Designing a nanobody against a DUF448 domain protein

The chemical problem at this site is that hydrophobic side chains, carboxylates and exposed backbone lie close together. A binder has to cover the greasy parts while giving any polar group it buries a substitute for water. The target is a DUF448 domain-containing protein from Solirubrobacterales, possibly a single domain of it, and the binder is a nanobody (VHH). All the structures here, and every gain, loss or tie, are computed rather than measured.

Target sequence: MVVVARSPIRTCVGCRSTHPQNQLVRLAAHEGHVVPDPARALPGRGAYVCGAACLEQAVKRRALPRAFRQKVAIPVDLVESIG

Starting nanobody: QVQLQESGGGLVQPGGSLRLSCAASGFTFSKSNMYWVRQAPEKGLEWVSTILHSKRLIVYKDSVKGRFTVSRDNAKNTLYLQMNSLKPEDAAQYYCARETNSTPYELYRGQGTQVTVSS

Here is the predicted structure of the unmutated complex.
Amino acid sequence: MVVVARSPIRTCVGCRSTHPQNQLVRLAAHEGHVVPDPARALPGRGAYVCGAACLEQAVKRRALPRAFRQKVAIPVDLVESIG
Amino acid sequence: QVQLQESGGGLVQPGGSLRLSCAASGFTFSKSNMYWVRQAPEKGLEWVSTILHSKRLIVYKDSVKGRFTVSRDNAKNTLYLQMNSLKPEDAAQYYCARETNSTPYELYRGQGTQVTVSS
Repeated sequence: MVVVARSPIRTCVGCRSTHPQNQLVRLAAHEGHVVPDPARALPGRGAYVCGAACLEQAVKRRALPRAFRQKVAIPVDLVESIG
Repeated sequence: QVQLQESGGGLVQPGGSLRLSCAASGFTFSKSNMYWVRQAPEKGLEWVSTILHSKRLIVYKDSVKGRFTVSRDNAKNTLYLQMNSLKPEDAAQYYCARETNSTPYELYRGQGTQVTVSS
């Protein structure tokens, strides 16, 4: 068992509040699509949201392409898939 | 209670095929995004594939794309991974997984099934 003594602090791209990483949903960009990455295993830059409401806010603010520094497609059911 | 039970692992030669199954219970499988992850000795968990509950988005780790196919049968609450053209670097304990839907956000996985690739 690997014990993580502390979780990095990340900023939610929706509400811009800061939280320990394990209180946020990590999103990754994979082949131009935004995908959930709860295992934090996908390579590359992550974007973090508190949950579905903050993901919606991030989409409205166009925060995800900025966070990933690339164009990204957001699956139509992504918001419903992150709880 | 949530349960995930992987099966179908085994020993195959390079170039061979295996089909993994994951029986799920204790949650609404048809509404859950599902994942395959794997772990080789002394390595961390490695993401393999994701399939959304709608089946509209299926993504793979680059090194398995074209060789592995994930699918799901919502009537049987079962997730599958068809692995073709297996390579020695694919040898690992394979887990199916779902994410928790509340904090702390973590990946819940089963006990896994072992895949061994050797000549």

Numbering runs sequentially along each chain, with no antibody scheme applied. At the start, the nanobody's CDR1 and CDR2 face the target's C-terminal stretch from P75 to S81, while CDR3 lies against target N22 to V25 and P38. Each variant is compared with the baseline, meaning the best design up to that point, and all changes are in the binder.

1. N33A/T103P is predicted to be very helpful and becomes the baseline. In CDR1, N33 hydrogen bonds to the side chain and backbone of target S81, whereas A33 meets it backbone to backbone. In CDR3, P103 rests on target Q23 as threonine does. Binder L52 gains contact with target L78, and binder H53 with target D77 and E80, although binder Y60 loses its backbone bond to target H30. Alanine may allow a closer approach and proline may stiffen the loop, but their contributions cannot be separated.

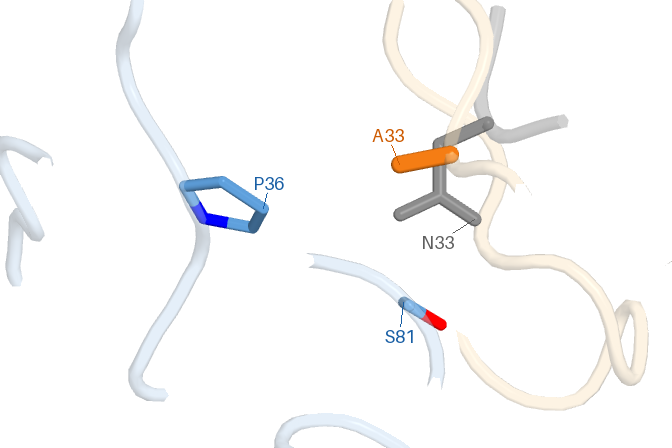
N33A beside target P36 and S81, with the old side chain in gray, the new one in orange and target residues in blue. These views use one predicted model apiece and draw its polar contacts as dashes; the text goes by what most predictions agree on, which may be fewer bonds.

2. H53Y/Y105V underperforms badly in silico, so the baseline stays. In CDR2, Y53 keeps histidine's contacts with target D77, E80 and S81, though its backbone bond moves from S81 to D77. In CDR3, V105 still lies against target Q23, L24 and V25, but lacks tyrosine's packing and hydrogen bond at target C50. The shorter reach is a plausible cause, although extra bulk at 53 could also matter.

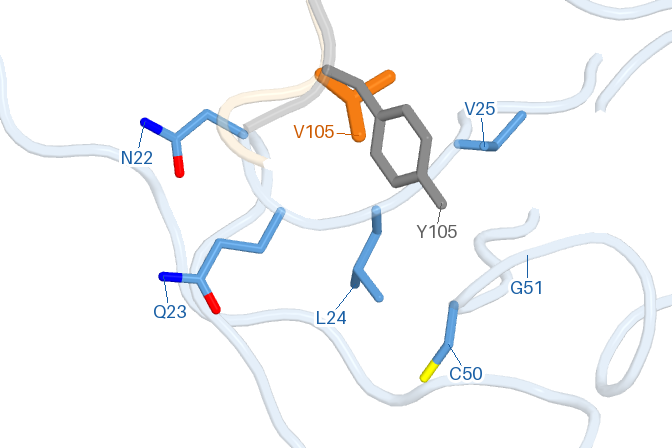
Y105V with target N22 to V25, C50 and G51.

3. H53S/V59Y is predicted to be harmless but no improvement, and is not kept. Serine hydrogen bonds to target D77 and S81 as well as to E80, the partner of histidine's side chain. At the end of CDR2, Y59 extends valine's contact with target H30 to H33 and V35. Meanwhile binder L52, R56 and L57 lose touch with target L78, V76 and V35, respectively, so gains and losses may cancel.

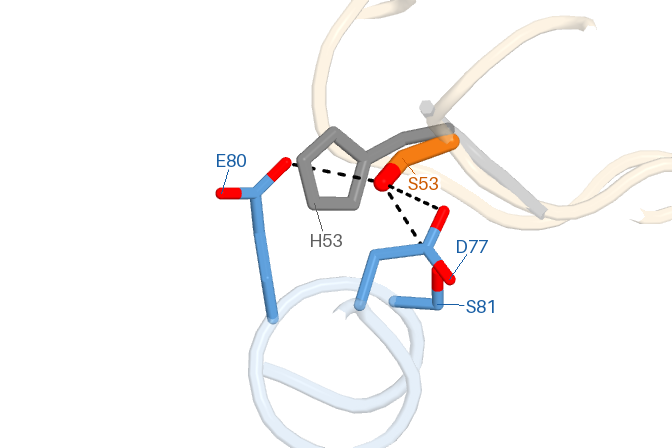
H53S with target D77, E80 and S81.

4. Y35P/L57Y is expected to be a weaker binder than the baseline. P35 in CDR1 still touches target P38. In CDR2, Y57 gives up leucine's contacts with target H33 and V35, lying along P75 to D77 and bonding to the V76 backbone. The move off that patch may be costly, and so may proline, which removes a backbone NH from a nanobody strand. Neither change is carried forward.

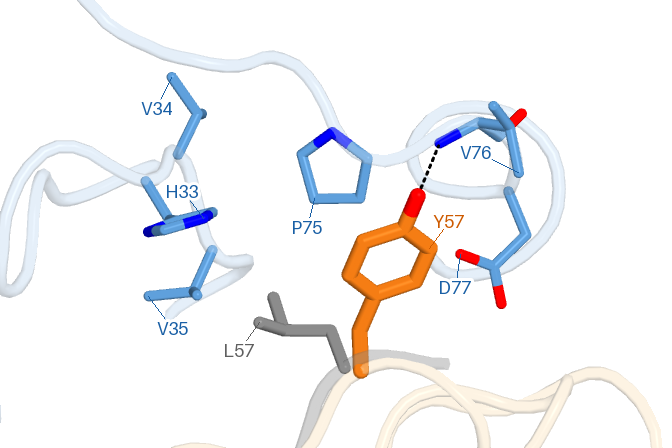
L57Y with target H33 to V35 and P75 to D77.

5. Y35F/Y105N is predicted to be very harmful and is dropped. The complex cannot be modelled reliably, so there are no new contacts to read. In the baseline, Y35 leans on target P38, and Y105 spans target Q23 to V25 and C50. Phenylalanine keeps the ring at 35 while asparagine removes it at 105, making the latter the likelier suspect on chemical grounds.

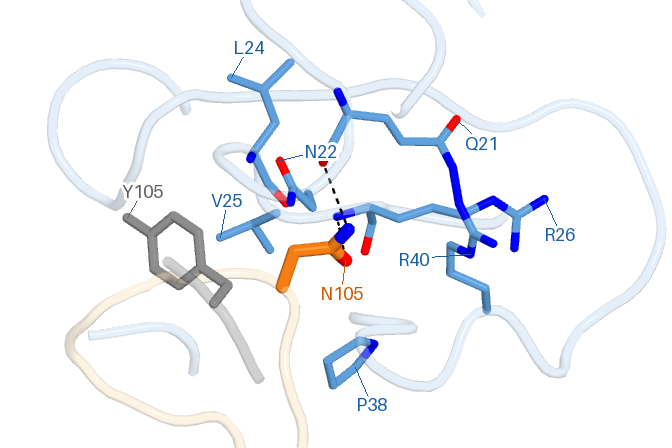
Y105N among target Q21, N22, L24, V25, R26, P38 and R40.

6. P103N/Y105V also underperforms by a wide margin in silico, and its placement on the target is uncertain. It replaces the proline that sits on target Q23 and the tyrosine that reaches target C50. A looser CDR3 with less surface to bury would explain this. Y105V has now fared poorly with different partners, which is suggestive without isolating it.

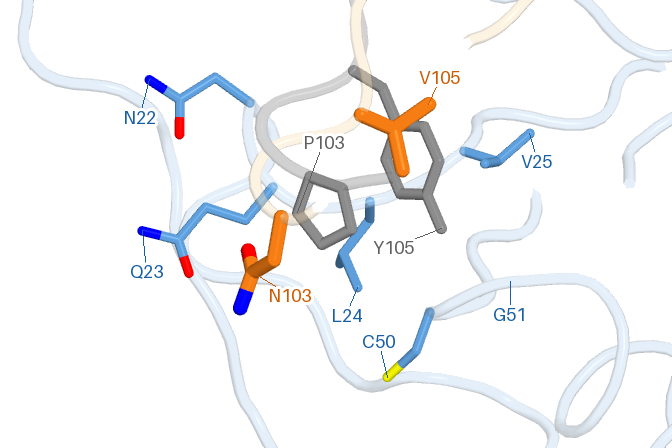
P103N and Y105V with target N22 to V25, C50 and G51.

7. L52H, on its own, is expected to give a much weaker binder. No dependable binding geometry emerges. The baseline's L52, in CDR2, nestles among target P36, P75, D77, L78 and S81. Much of that surrounding is hydrocarbon, which probably suits a branched aliphatic side chain better than a flat, polar ring whose nitrogens need partners. Leucine stays.

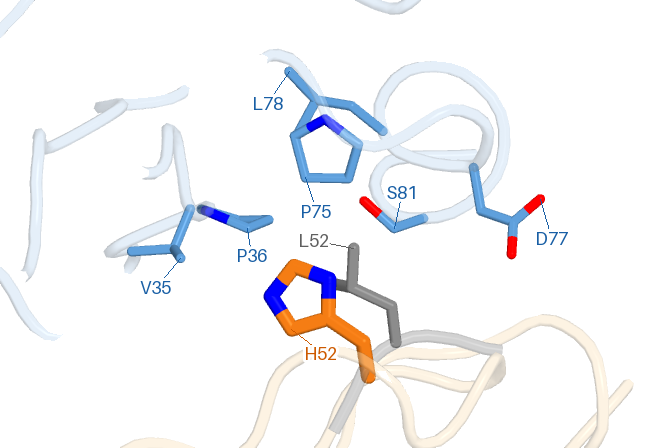
L52H among target V35, P36, P75, D77, L78 and S81.

8. S54N is predicted to be strongly harmful. In CDR2, S54 hydrogen bonds to target D77 through both its backbone and its hydroxyl. Asparagine still touches D77, but that bonding disappears. Being polar is apparently not enough: a short hydroxyl side chain can grip a carboxylate together with its own backbone NH, while a longer amide likely puts its donor too far out.

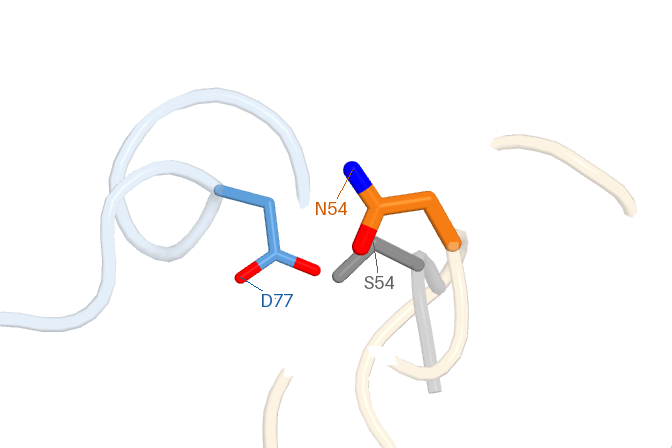
S54N next to target D77.

9. With S54P/Y105I, the nanobody is expected to bind far more weakly, and no trustworthy complex is obtained. Proline has neither the backbone NH nor the hydroxyl that S54 offers target D77. Isoleucine is hydrophobic but cannot reproduce the bond from Y105 to the backbone of target C50. Either loss could be enough, and the baseline is unchanged.

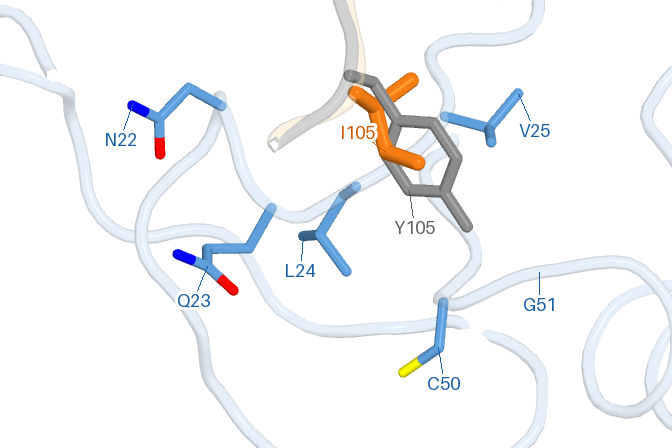
Y105I with target N22 to V25, C50 and G51.

10. R56K/V59Y underperforms heavily in silico. R56 in CDR2 lies against target V76, whereas lysine finds no lasting partner despite carrying the same charge. Y59 again covers target H30, H33 and V35, but binder A33 and H53 lose their backbone bonds to target S81. The larger ring may nudge the nanobody off that anchor, though the lysine could share the blame.

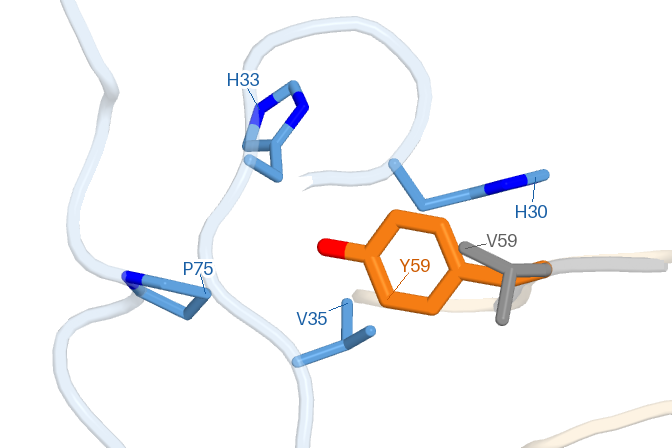
V59Y with target H30, H33, V35 and P75.

11. Y105D is predicted to be very harmful by itself. The variant has no well-defined bound arrangement, so the explanation rests on what tyrosine does. Its ring covers target Q23, L24 and V25, and its hydroxyl bonds to the C50 backbone. Aspartate is much shorter and would bring a charge against nonpolar side chains, where shedding water is probably expensive.

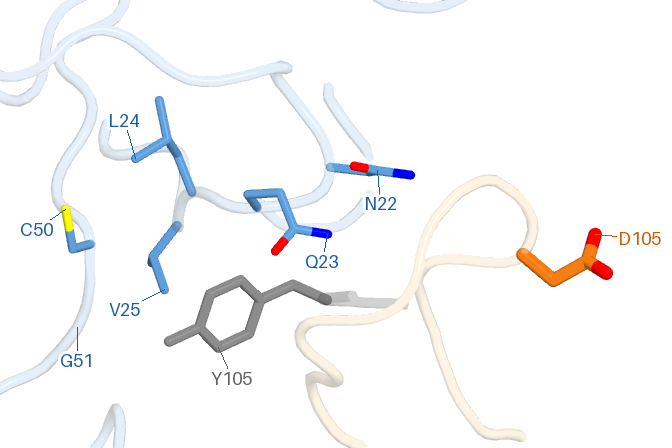
Y105D laid onto the baseline's pose, with target N22 to V25, C50 and G51.

12. Y35W/Y105R is expected to be a much weaker binder and is set aside. W35 adds target P36 to the existing P38 contact. R105 keeps much of tyrosine's pattern, including the bond to the backbone of target C50, but no longer packs against that residue. Binder L52, R56 and P104 also lose contacts. Arginine may imitate an aromatic ring poorly, or tryptophan may crowd the interface; the contacts do not fully explain so large a drop.

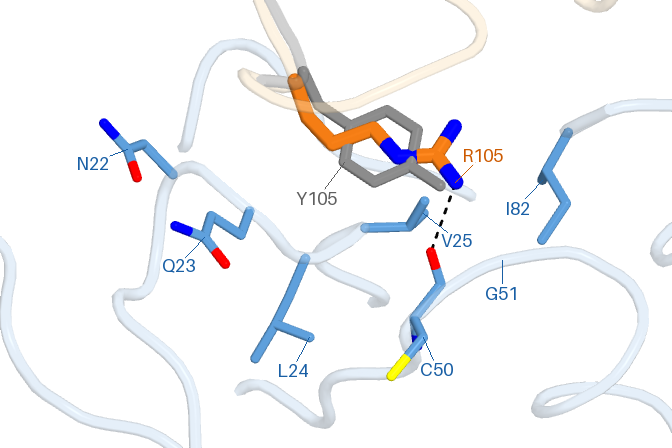
Y105R with target N22 to V25, C50, G51 and I82.

13. H53S alone greatly outperforms the baseline in silico and replaces it. Histidine lies across target D77, E80 and S81, with its side chain bonding only to E80. Serine hydrogen bonds to each of them, and its backbone engages D77 as well as S81. Binder K31 also comes to rest on E80. A small hydroxyl seems to fit this acidic corner better than a ring. Since variant 3 differs from this one only by V59Y, that tyrosine appears to cancel the benefit.

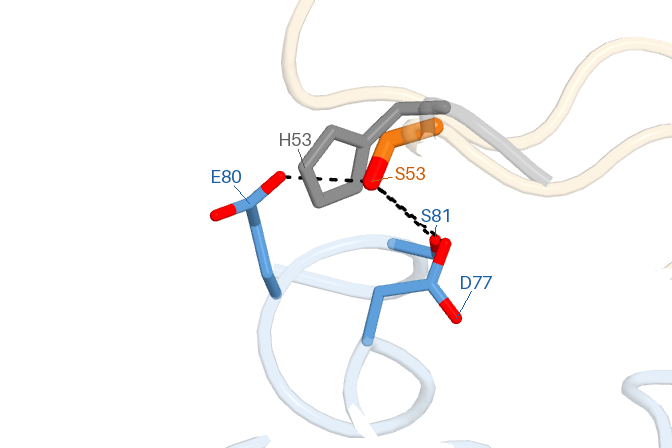
H53S beside target D77, E80 and S81.

14. K31I/E99L is predicted to be harmful and is not adopted. I31 in CDR1 still touches target E80, but without lysine's complementary charge. In CDR3, L99 adds target V25 and I82 to glutamate's contact with P38. However, binder L52 slips away from target S81, and binder S53 stops hydrogen bonding to it. The added hydrophobic contact may not repay the disturbance to that polar network.

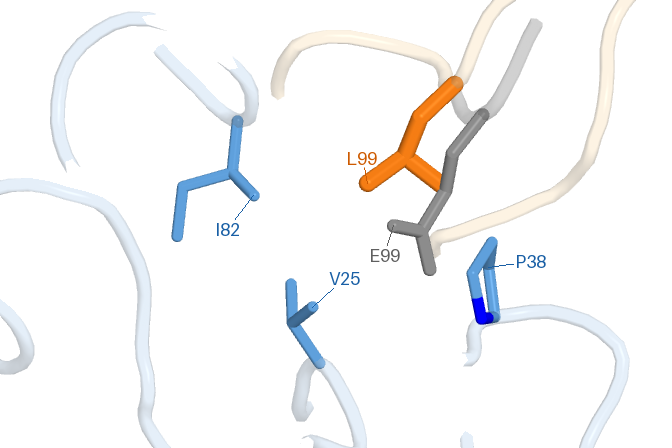
E99L with target V25, P38 and I82.

15. S30R/S54T performs about level with the baseline in silico, so neither change is kept. Position 30 in CDR1 only grazes target E80, whether serine or arginine, and no salt bridge appears. T54 reproduces serine's backbone and side-chain bonds to target D77. Set beside S54N, this supports the idea that the position needs a hydroxyl close to the main chain.

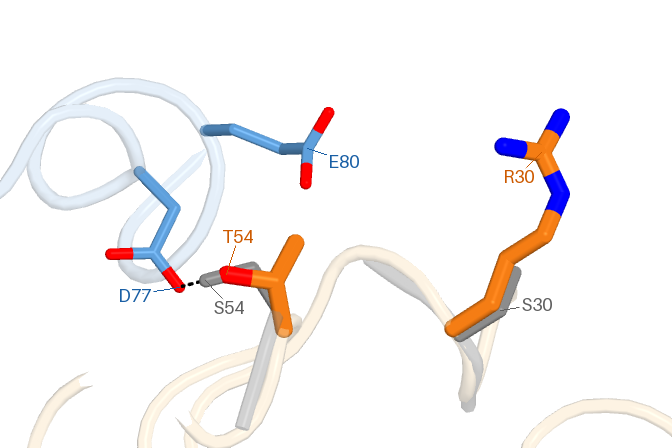
S30R and S54T with target D77 and E80.

16. S54T/K55G is expected to be a stronger binder and becomes the baseline. T54 preserves the bonds to target D77, while position 55 in CDR2 only brushes that residue before and after. Binder S53 gains packing against target E80 and loses its side-chain bond to D77. These contacts do not readily explain the gain. Glycine may ease the turn of the loop, which would fit the tie in variant 15, but K55G is never tested alone.

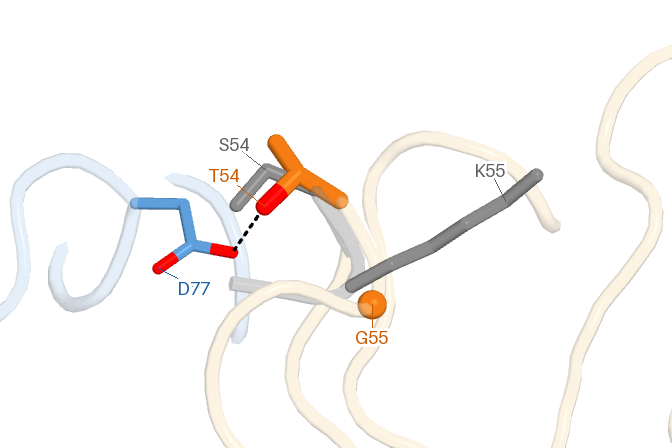
S54T and K55G next to target D77.

The best design overall is variant 16, which carries N33A/H53S/S54T/K55G/T103P. It far outperforms the starting nanobody in silico, and its interface is modelled with confidence.

Final nanobody: QVQLQESGGGLVQPGGSLRLSCAASGFTFSKSAMYWVRQAPEKGLEWVSTILSTGRLIVYKDSVKGRFTVSRDNAKNTLYLQMNSLKPEDAAQYYCARETNSPPYELYRGQGTQVTVSS

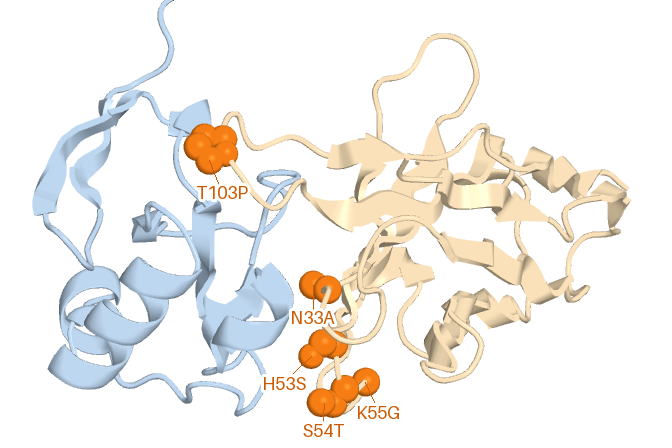
The whole final complex, with the target in pale blue, the binder in pale orange and side chains that differ from the start as orange spheres.

So what does this target want? At target D77, E80 and S81, the predictions favor small binder residues that let the backbone join in the hydrogen bonding: serine at 53, serine or threonine at 54, and alanine at 33. Leucine at 52 supplies the neighboring hydrophobic contact with target P36 and P75. In CDR3, they favor tyrosine at 105, with its ring along target Q23 to V25 and its hydroxyl at the C50 backbone. Alanine at 33, proline at 103 and glycine at 55 are supported only as members of paired changes.

Around these anchors, the preferred design keeps binder Y35, E99 and L107 on target P38, binder L57 on target H33, V35 and P75, and a compact valine at 59 on target H30. The predictions argue against histidine at 52, asparagine at 54, tyrosine at 59 and aspartate at 105, and every variant lacking Y105 does far worse. They also give little reason to add bulk for extra contact when it comes at the expense of the hydrogen bonds to target S81.